Scientist: The target is an HI0074 family nucleotidyltransferase substrate-binding subunit from Rhodothermus marinus. The site is a mostly helical surface with an adjoining loop.

Target sequence: MELNRVQERLAVARRAVRTLQAVLQVQPVTDIVRDAAIQRFEYSFETTWKAAQHFLRVFEAIEAASPRQVIRAAFQAGLLDEPEARQALAMLQDRNMTVHTYNEALARTLFARLQDYAALMDRWLQRMETRLNTSFL

Starting binder, a 92-residue minibinder and our first baseline: MPFDFDPNDPEGYEEALEELKEFLHDGIDVSNPDDVALLFYMILALIEFAIALQENADDDDSDKGFEAYAEIMERVFEAQNEAIKALREKNQ

In silico complex, binder last:
Amino acid sequence: MELNRVQERLAVARRAVRTLQAVLQVQPVTDIVRDAAIQRFEYSFETTWKAAQHFLRVFEAIEAASPRQVIRAAFQAGLLDEPEARQALAMLQDRNMTVHTYNEALARTLFARLQDYAALMDRWLQRMETRLNTSFL
Amino acid sequence: MPFDFDPNDPEGYEEALEELKEFLHDGIDVSNPDDVALLFYMILALIEFAIALQENADDDDSDKGFEAYAEIMERVFEAQNEAIKALREKNQ
Repeated sequence: MELNRVQERLAVARRAVRTLQAVLQVQPVTDIVRDAAIQRFEYSFETTWKAAQHFLRVFEAIEAASPRQVIRAAFQAGLLDEPEARQALAMLQDRNMTVHTYNEALARTLFARLQDYAALMDRWLQRMETRLNTSFL
Repeated sequence: MPFDFDPNDPEGYEEALEELKEFLHDGIDVSNPDDVALLFYMILALIEFAIALQENADDDDSDKGFEAYAEIMERVFEAQNEAIKALREKNQ
């Protein structure tokens, strides 16, 4: 049950990141493409950090109640290195800003970061998947 | 507006998801700008509700609706893909 739950959440997060990666390839980059990418980023981040929360609880016996706590615990558990943890905290800051930010300049600034954020989430998910598959449970 | 989520009401959340499924089933006209705007508003509302639910609730209630939530999010992103495609073809 707990292992199956972690696997399910990782799979959903993986598909979310794939939707973000796909929309980032769309040309031309119009306002609707940018808005879609920002929404997929928000969803990808939400599903990724919740999957990590479940992973940390089940495999590391770490309870982390917030995205910030999860990112710090992922660093302590070796799922993120130091530059990646800083990037994940910057990603969290940008997620928090998206609630209030739909002017063109701020949307363009965030959009320019989404390729790197998608790559970070992809690596984070891959490391959890690898550890799950090789840590044997 | 079709959806008014209460992040502290998990039963209301599930009812809103069923309303969304009916809206998607009855047909979003992805070539209609008003339907596309509504789709994007609904996606935003679902994401904001999920964020608020996770920040305010113990974990046990979030698992109950997670599969349904993930399913609907994937369906709305598929509809969003169709809207993007329709706009590209219109502008060719």

Colleague: The structures and the effects of swaps in the binder are all computational predictions, judged at the interface and not measured.

Scientist: In binder helix 3, Q80 rests on target A36 and hydrogen-bonds to Q39 and R40. I84 only grazes target V23, V26, I32, V33 and A36. What do Q80H and I84L do together?

Colleague: Predicted binding falls sharply. The mutant has no reliable placement on the target, and the pair alone cannot tell us which swap is responsible.

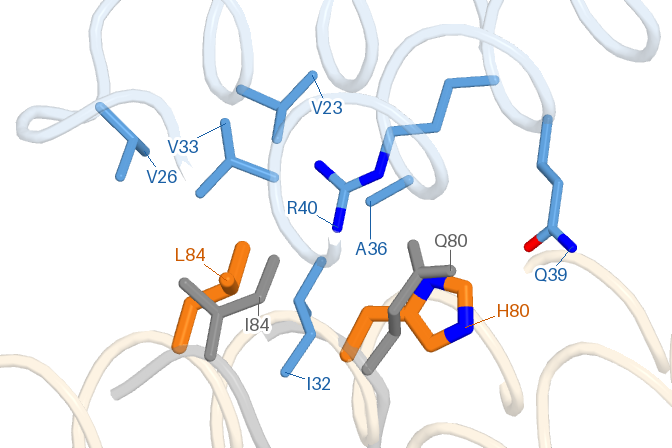
Q80H and I84L near target I32, A36, Q39 and R40, with old side chains gray, new ones orange and target residues blue. Here and below, any dashes link polar atoms that lie close in one sampled model; only those that persist from model to model count as bonds in the text.

Scientist: Would Q80Y, replacing that hydrogen-bonding glutamine, boost affinity?

Colleague: No, predicted affinity plunges, and the binding mode is uncertain. Tyrosine's ring is probably too bulky to reproduce glutamine's bonds.

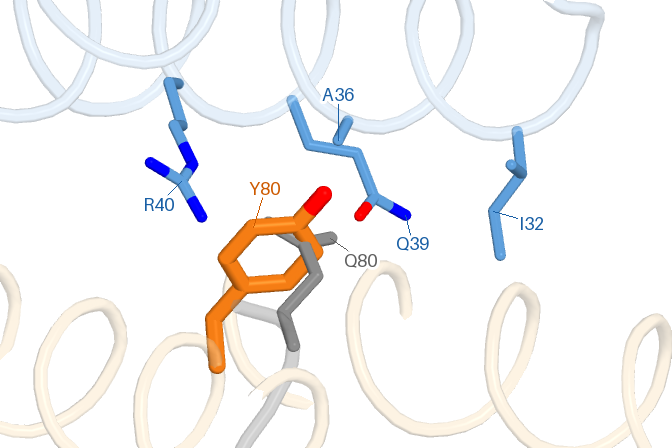
Q80Y laid onto the baseline pose, near target I32, A36, Q39 and R40.

Scientist: In helix 3, E67 lies against the like-charged target E8, and N81 hydrogen-bonds to target R40. Is it true that E67R with N81D changes little?

Colleague: True, as modelled. They form salt bridges with target E8 and R40, respectively. However, binder D63 now sits near target E8, and binder E74 stops packing on target R15, which may offset any gain.

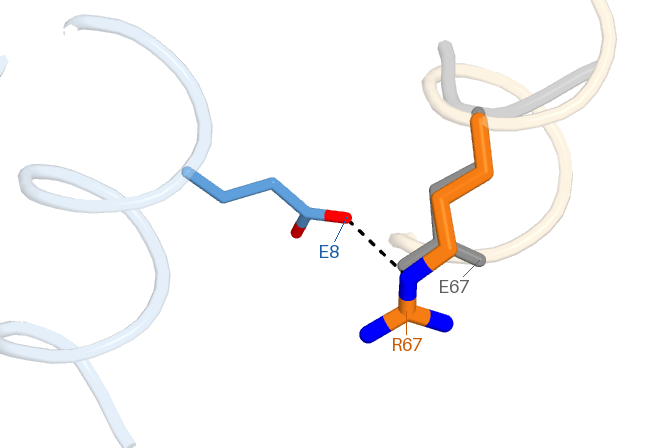
E67R beside target E8.

Scientist: Back to the glutamine on target A36. How does Q80V affect binding?

Colleague: Computed binding drops steeply, with no dependable pose. Valine is small but cannot hydrogen-bond through its side chain, so avoiding bulk seems insufficient.

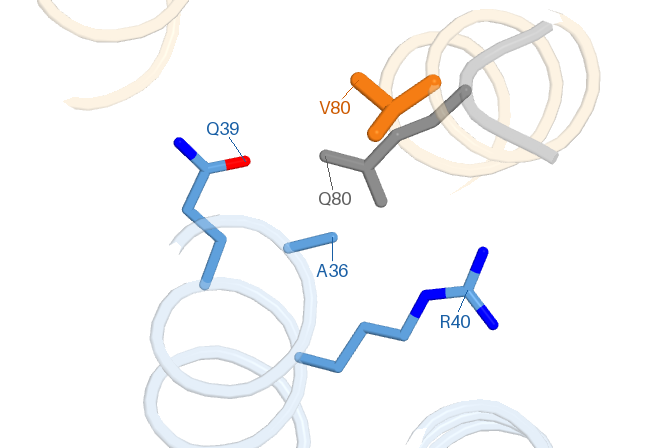
Q80V near target A36, Q39 and R40.

Scientist: Q54, in helix 2, packs against and hydrogen-bonds to target K50. Would Q54N, plus Q80R at the glutamine bonded to target Q39 and R40, raise affinity?

Colleague: No, expected affinity is far lower, and the placement is unreliable. Arginine might be repelled by target R40, and asparagine might fall short of target K50, but neither swap is isolated.

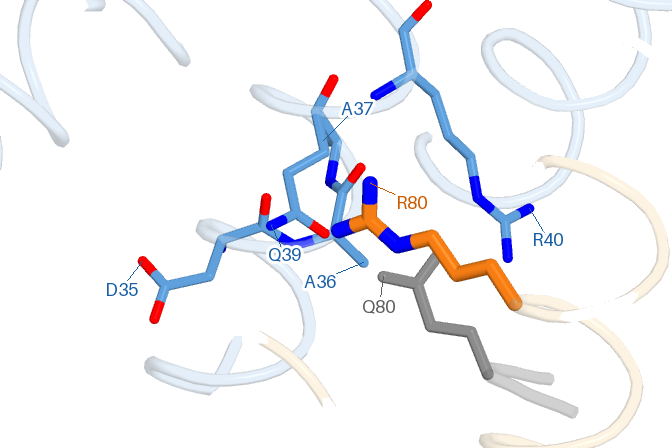
Q80R laid onto the baseline pose, near target D35, A36, Q39 and R40.

Scientist: D63, in helix 3, forms salt bridges with target R5 and R9. Does D63W with Q80L leave binding much the same?

Colleague: No, predicted binding deteriorates badly, with no convincing complex. Both swaps remove polar partners of the target, though the position 80 results suggest leucine could be damaging enough alone.

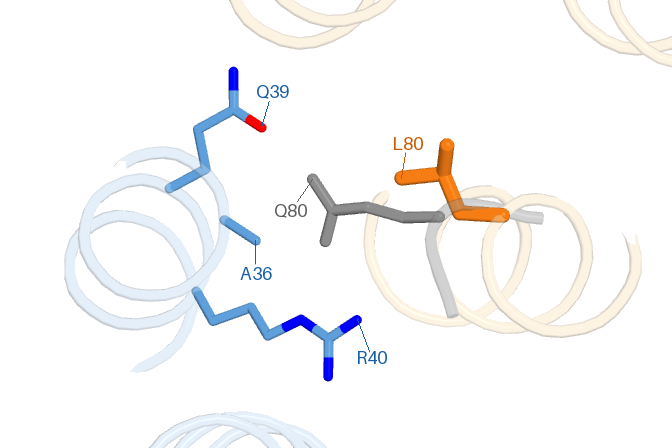
Q80L laid onto the baseline pose, near target A36, Q39 and R40.

Scientist: F77, in helix 3, packs on target R40 and Y43, with a backbone hydrogen bond to R40. What is the impact of F77K plus D63E at that salt-bridging aspartate?

Colleague: Modelled binding weakens greatly, and the pose is uncertain. D63E keeps its charge, so I suspect the lysine, which replaces a packing ring with positive charge near target arginines. That remains an inference.

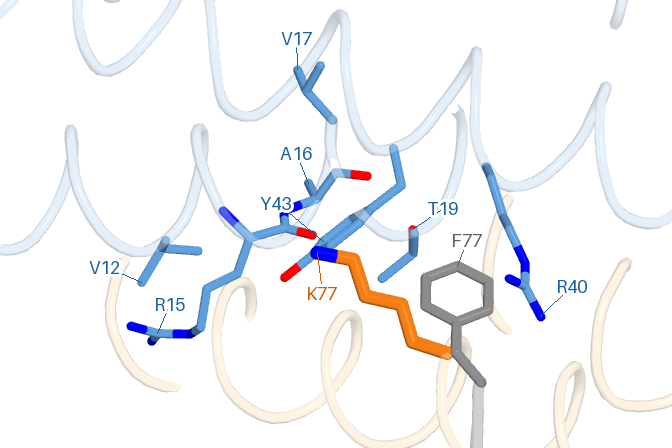
F77K laid onto the baseline pose, near target R15, T19, R40 and Y43.

Scientist: Would Q80H by itself improve on the glutamine's hold on target Q39 and R40?

Colleague: No, predicted affinity falls heavily, again without a trustworthy pose, so the earlier loss did not require I84L. Histidine can hydrogen-bond, but its ring probably lacks the amide's reach and geometry.

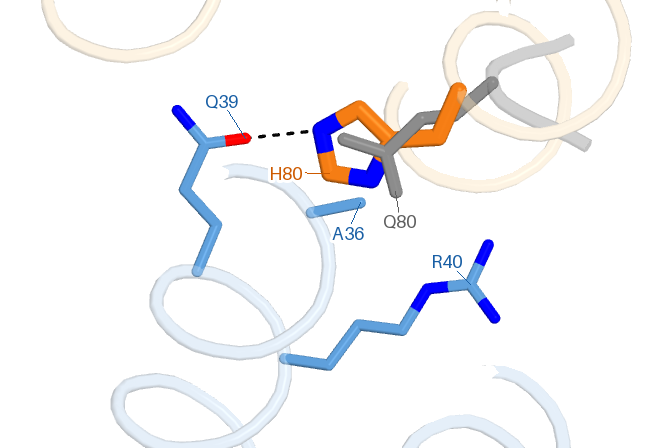
Q80H near target A36, Q39 and R40.

Scientist: L44, in helix 2, just brushes target Q39 and E42. Is L44E roughly neutral?

Colleague: Yes, in the prediction. The glutamate sits near the like-charged target E42, and binder I51 and E55 lose target R95. These contacts may be too peripheral to matter much.

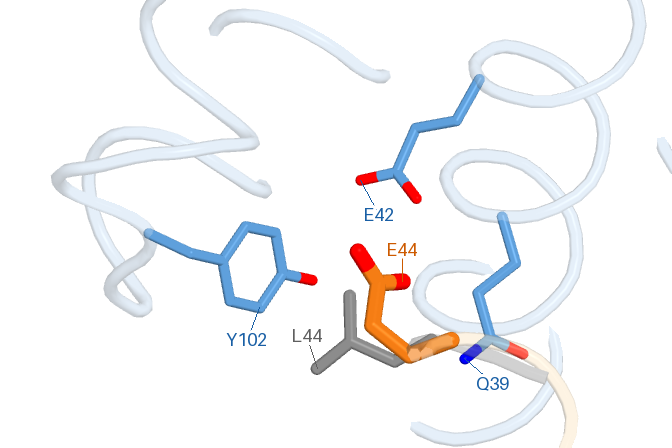
L44E near target Q39, E42 and Y102.

Scientist: Also in helix 2, I43 packs on target Q39, and D59 forms a salt bridge with target R57. What do I43L and D59E do?

Colleague: Computed binding is essentially unaffected. Neither new residue keeps a steady contact, and binder F40 loses several. New packing of binder Y69 on target E46 and binder F77 on target Q39 may compensate.

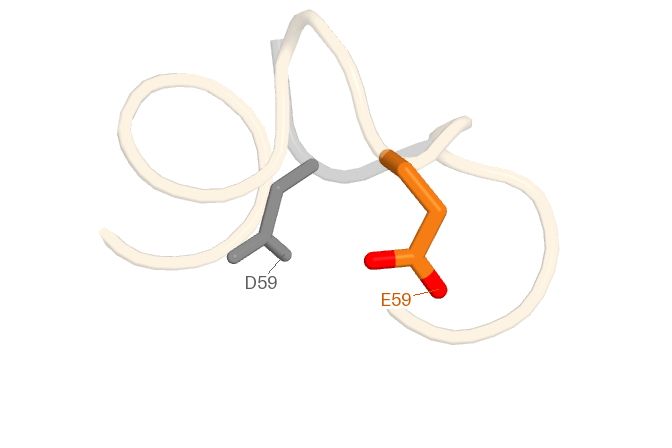
D59E, with the old binder laid onto the new pose and no target residue close enough to draw.

Scientist: Along that helix, I47 packs on target Q39, E42 and Y43, and I51 on target R95. Would I47T with I51V strengthen binding?

Colleague: No, predicted affinity stays about level. The pose shifts, binder T47 hydrogen-bonds to target Q39, and binder V51 has no steady partner. Helix 3 gains packing on target T19, Q39 and E46, perhaps balancing helix 2's losses.

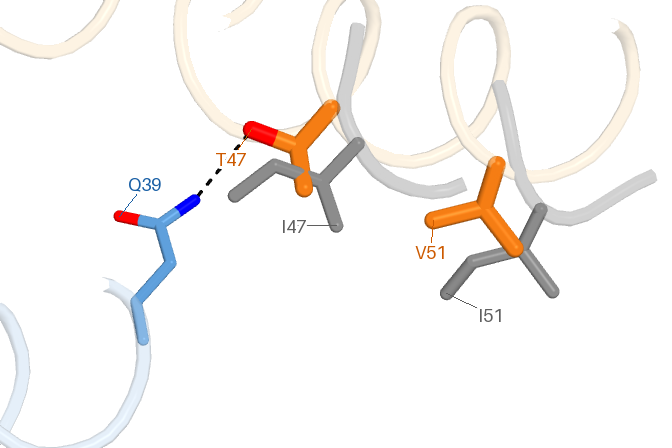
I47T and I51V near target Q39, with the old binder laid onto the new pose.

Scientist: Does I43N, at the isoleucine against target Q39, make little difference?

Colleague: No, modelled binding worsens. Asparagine keeps the packing and adds a hydrogen bond to target Q39, while binder E55 loses its bridge to target R95. Since the leucine mutant was tolerated, this position may prefer a hydrophobic, helix-friendly residue.

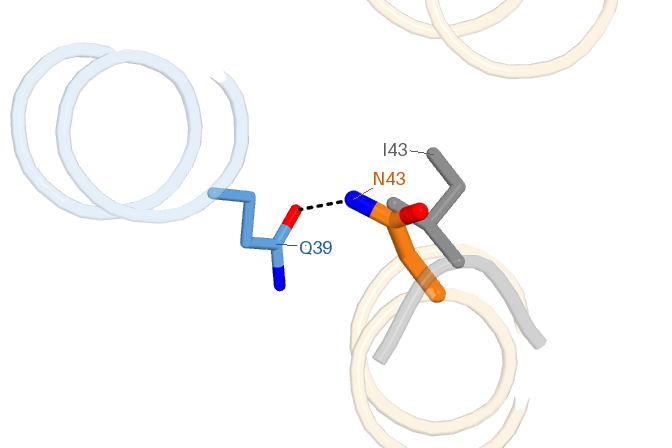
I43N beside target Q39.

Scientist: E74, in helix 3, packs on target R15 and forms a salt bridge with it. What is the effect of E74A?

Colleague: Predicted binding hardly moves. Alanine makes no steady contact, and the bridge from binder E55 to target R95 also goes. Water may compete with these charge pairs, leaving them worth little.

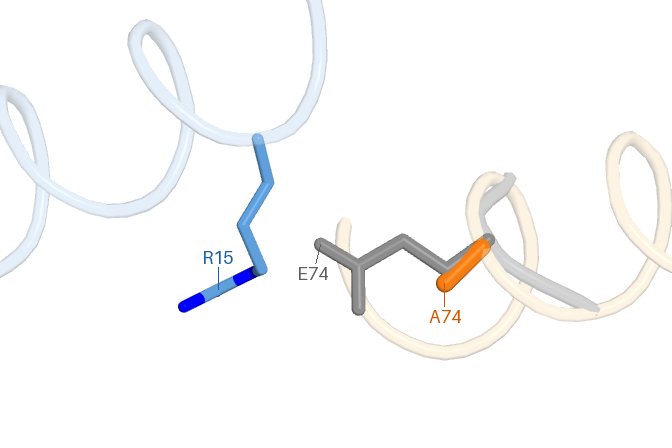
E74A beside target R15.

Scientist: R75, in helix 3, has no steady target contact. Would R75K boost affinity?

Colleague: Yes, predicted affinity rises, and this mutant becomes the baseline. Lysine has no steady contact either. Binder F66, Y69 and F77 gain packing on target T47, E46 and Q39, respectively, while binder F40 loses contacts. Similar changes accompanied a neutral mutant, so the contacts don't explain the gain.

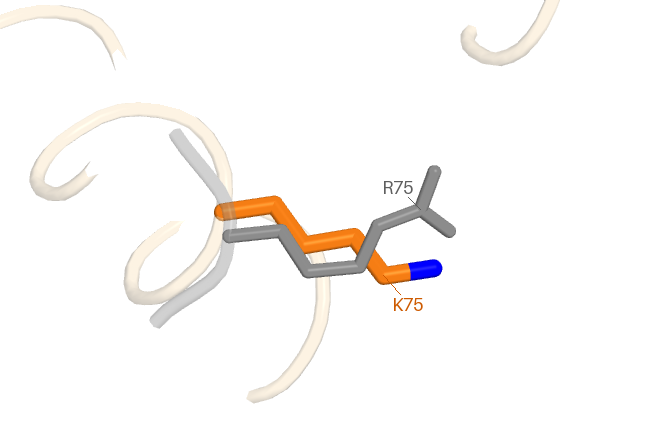
R75K, with no target residue close enough to draw.

Scientist: In this baseline, N56 of helix 2 has no steady contact, and F77 packs on target Q39, R40 and Y43. Does N56K with F77W change binding very little?

Colleague: No, computed binding improves, and both swaps join R75K in the baseline. Binder K56 has no steady partner. Binder W77 packs on target R15, A16, T19, R40 and Y43, keeps the backbone bond to R40 and adds a hydrogen bond to T19. The pose shifts, bringing binder V36 onto target I32 and loosening binder D63 from target R5 and R9. Tryptophan's broader ring and NH group plausibly drive the gain, though the swaps aren't separated.

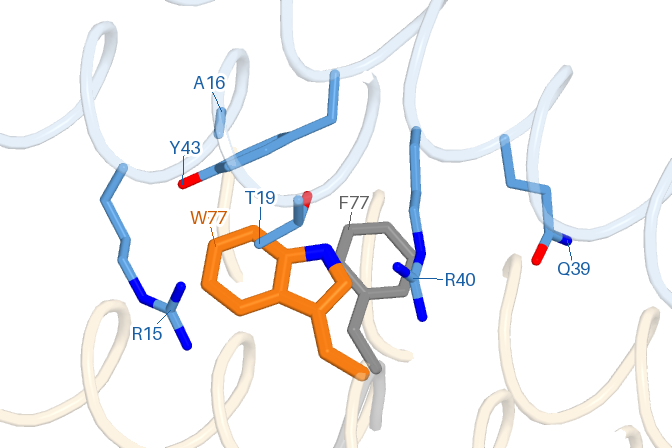
F77W among target R15, A16, T19, Q39, R40 and Y43.

Scientist: F40, in helix 2, now packs on target I32, D35, A36 and Q39, with a backbone hydrogen bond to Q39. How does F40K affect binding?

Colleague: Predicted binding decreases. Lysine forms a salt bridge with target D35, but the ring's packing disappears and the pose shifts. One charge pair probably cannot replace that nonpolar cover.

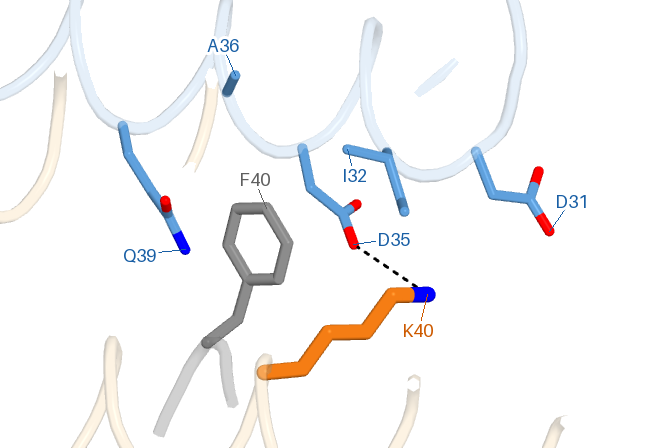
F40K near target I32, D35, A36 and Q39.

Scientist: D61, in a binder loop, forms a salt bridge with target R5. Would D61F increase affinity?

Colleague: No, expected affinity drops sharply. Phenylalanine finds no steady contact, and the pose shifts, pulling binder V36 off target I32 and binder F40 off target A36. The aspartate may anchor this end of the interface or help shape the loop.

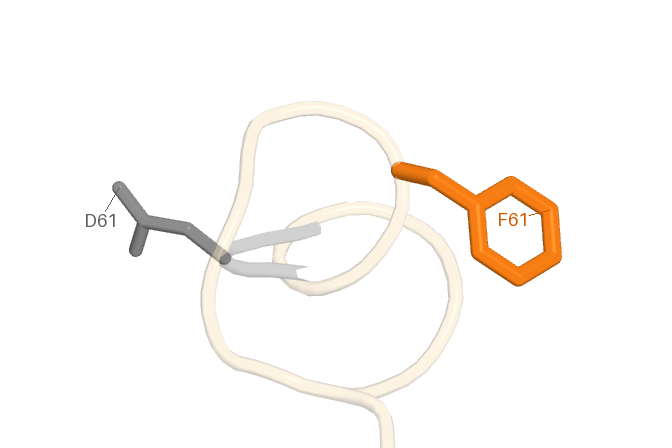
D61F, with the old binder laid onto the new pose and no target residue close enough to draw.

Scientist: Which design comes out best overall?

Colleague: The one carrying N56K, R75K and F77W. It has a confidently modelled interface and is predicted to bind far better than the start.

Final sequence: MPFDFDPNDPEGYEEALEELKEFLHDGIDVSNPDDVALLFYMILALIEFAIALQEKADDDDSDKGFEAYAEIMEKVWEAQNEAIKALREKNQ

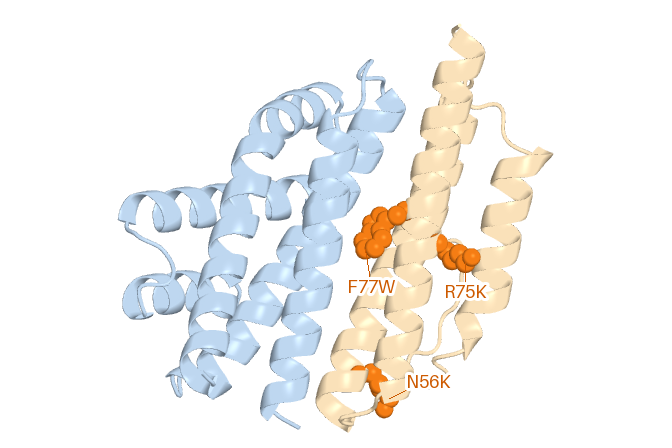
The final complex, with the target pale blue, the binder pale orange and side chains that differ from the start as orange spheres.

Scientist: So what does this target want from a binder?

Colleague: The predictions favor glutamine at binder position 80, bonding to target Q39 and R40, beside a large aromatic at 77, with tryptophan reaching target T19 and Y43. They favor phenylalanine at 40 over target I32 and A36, a hydrophobic residue at 43, and aspartate at 61 facing target R5. Lysine at 75 helps for unclear reasons, while lysine at 56 has no demonstrated role of its own.

They argue against replacing binder Q80, putting a ring at 61, or trading packing at 40, and probably 77, for positive charge. Extra salt bridges are no sure gain here: well-fitted packing and precise hydrogen bonds appear to matter more.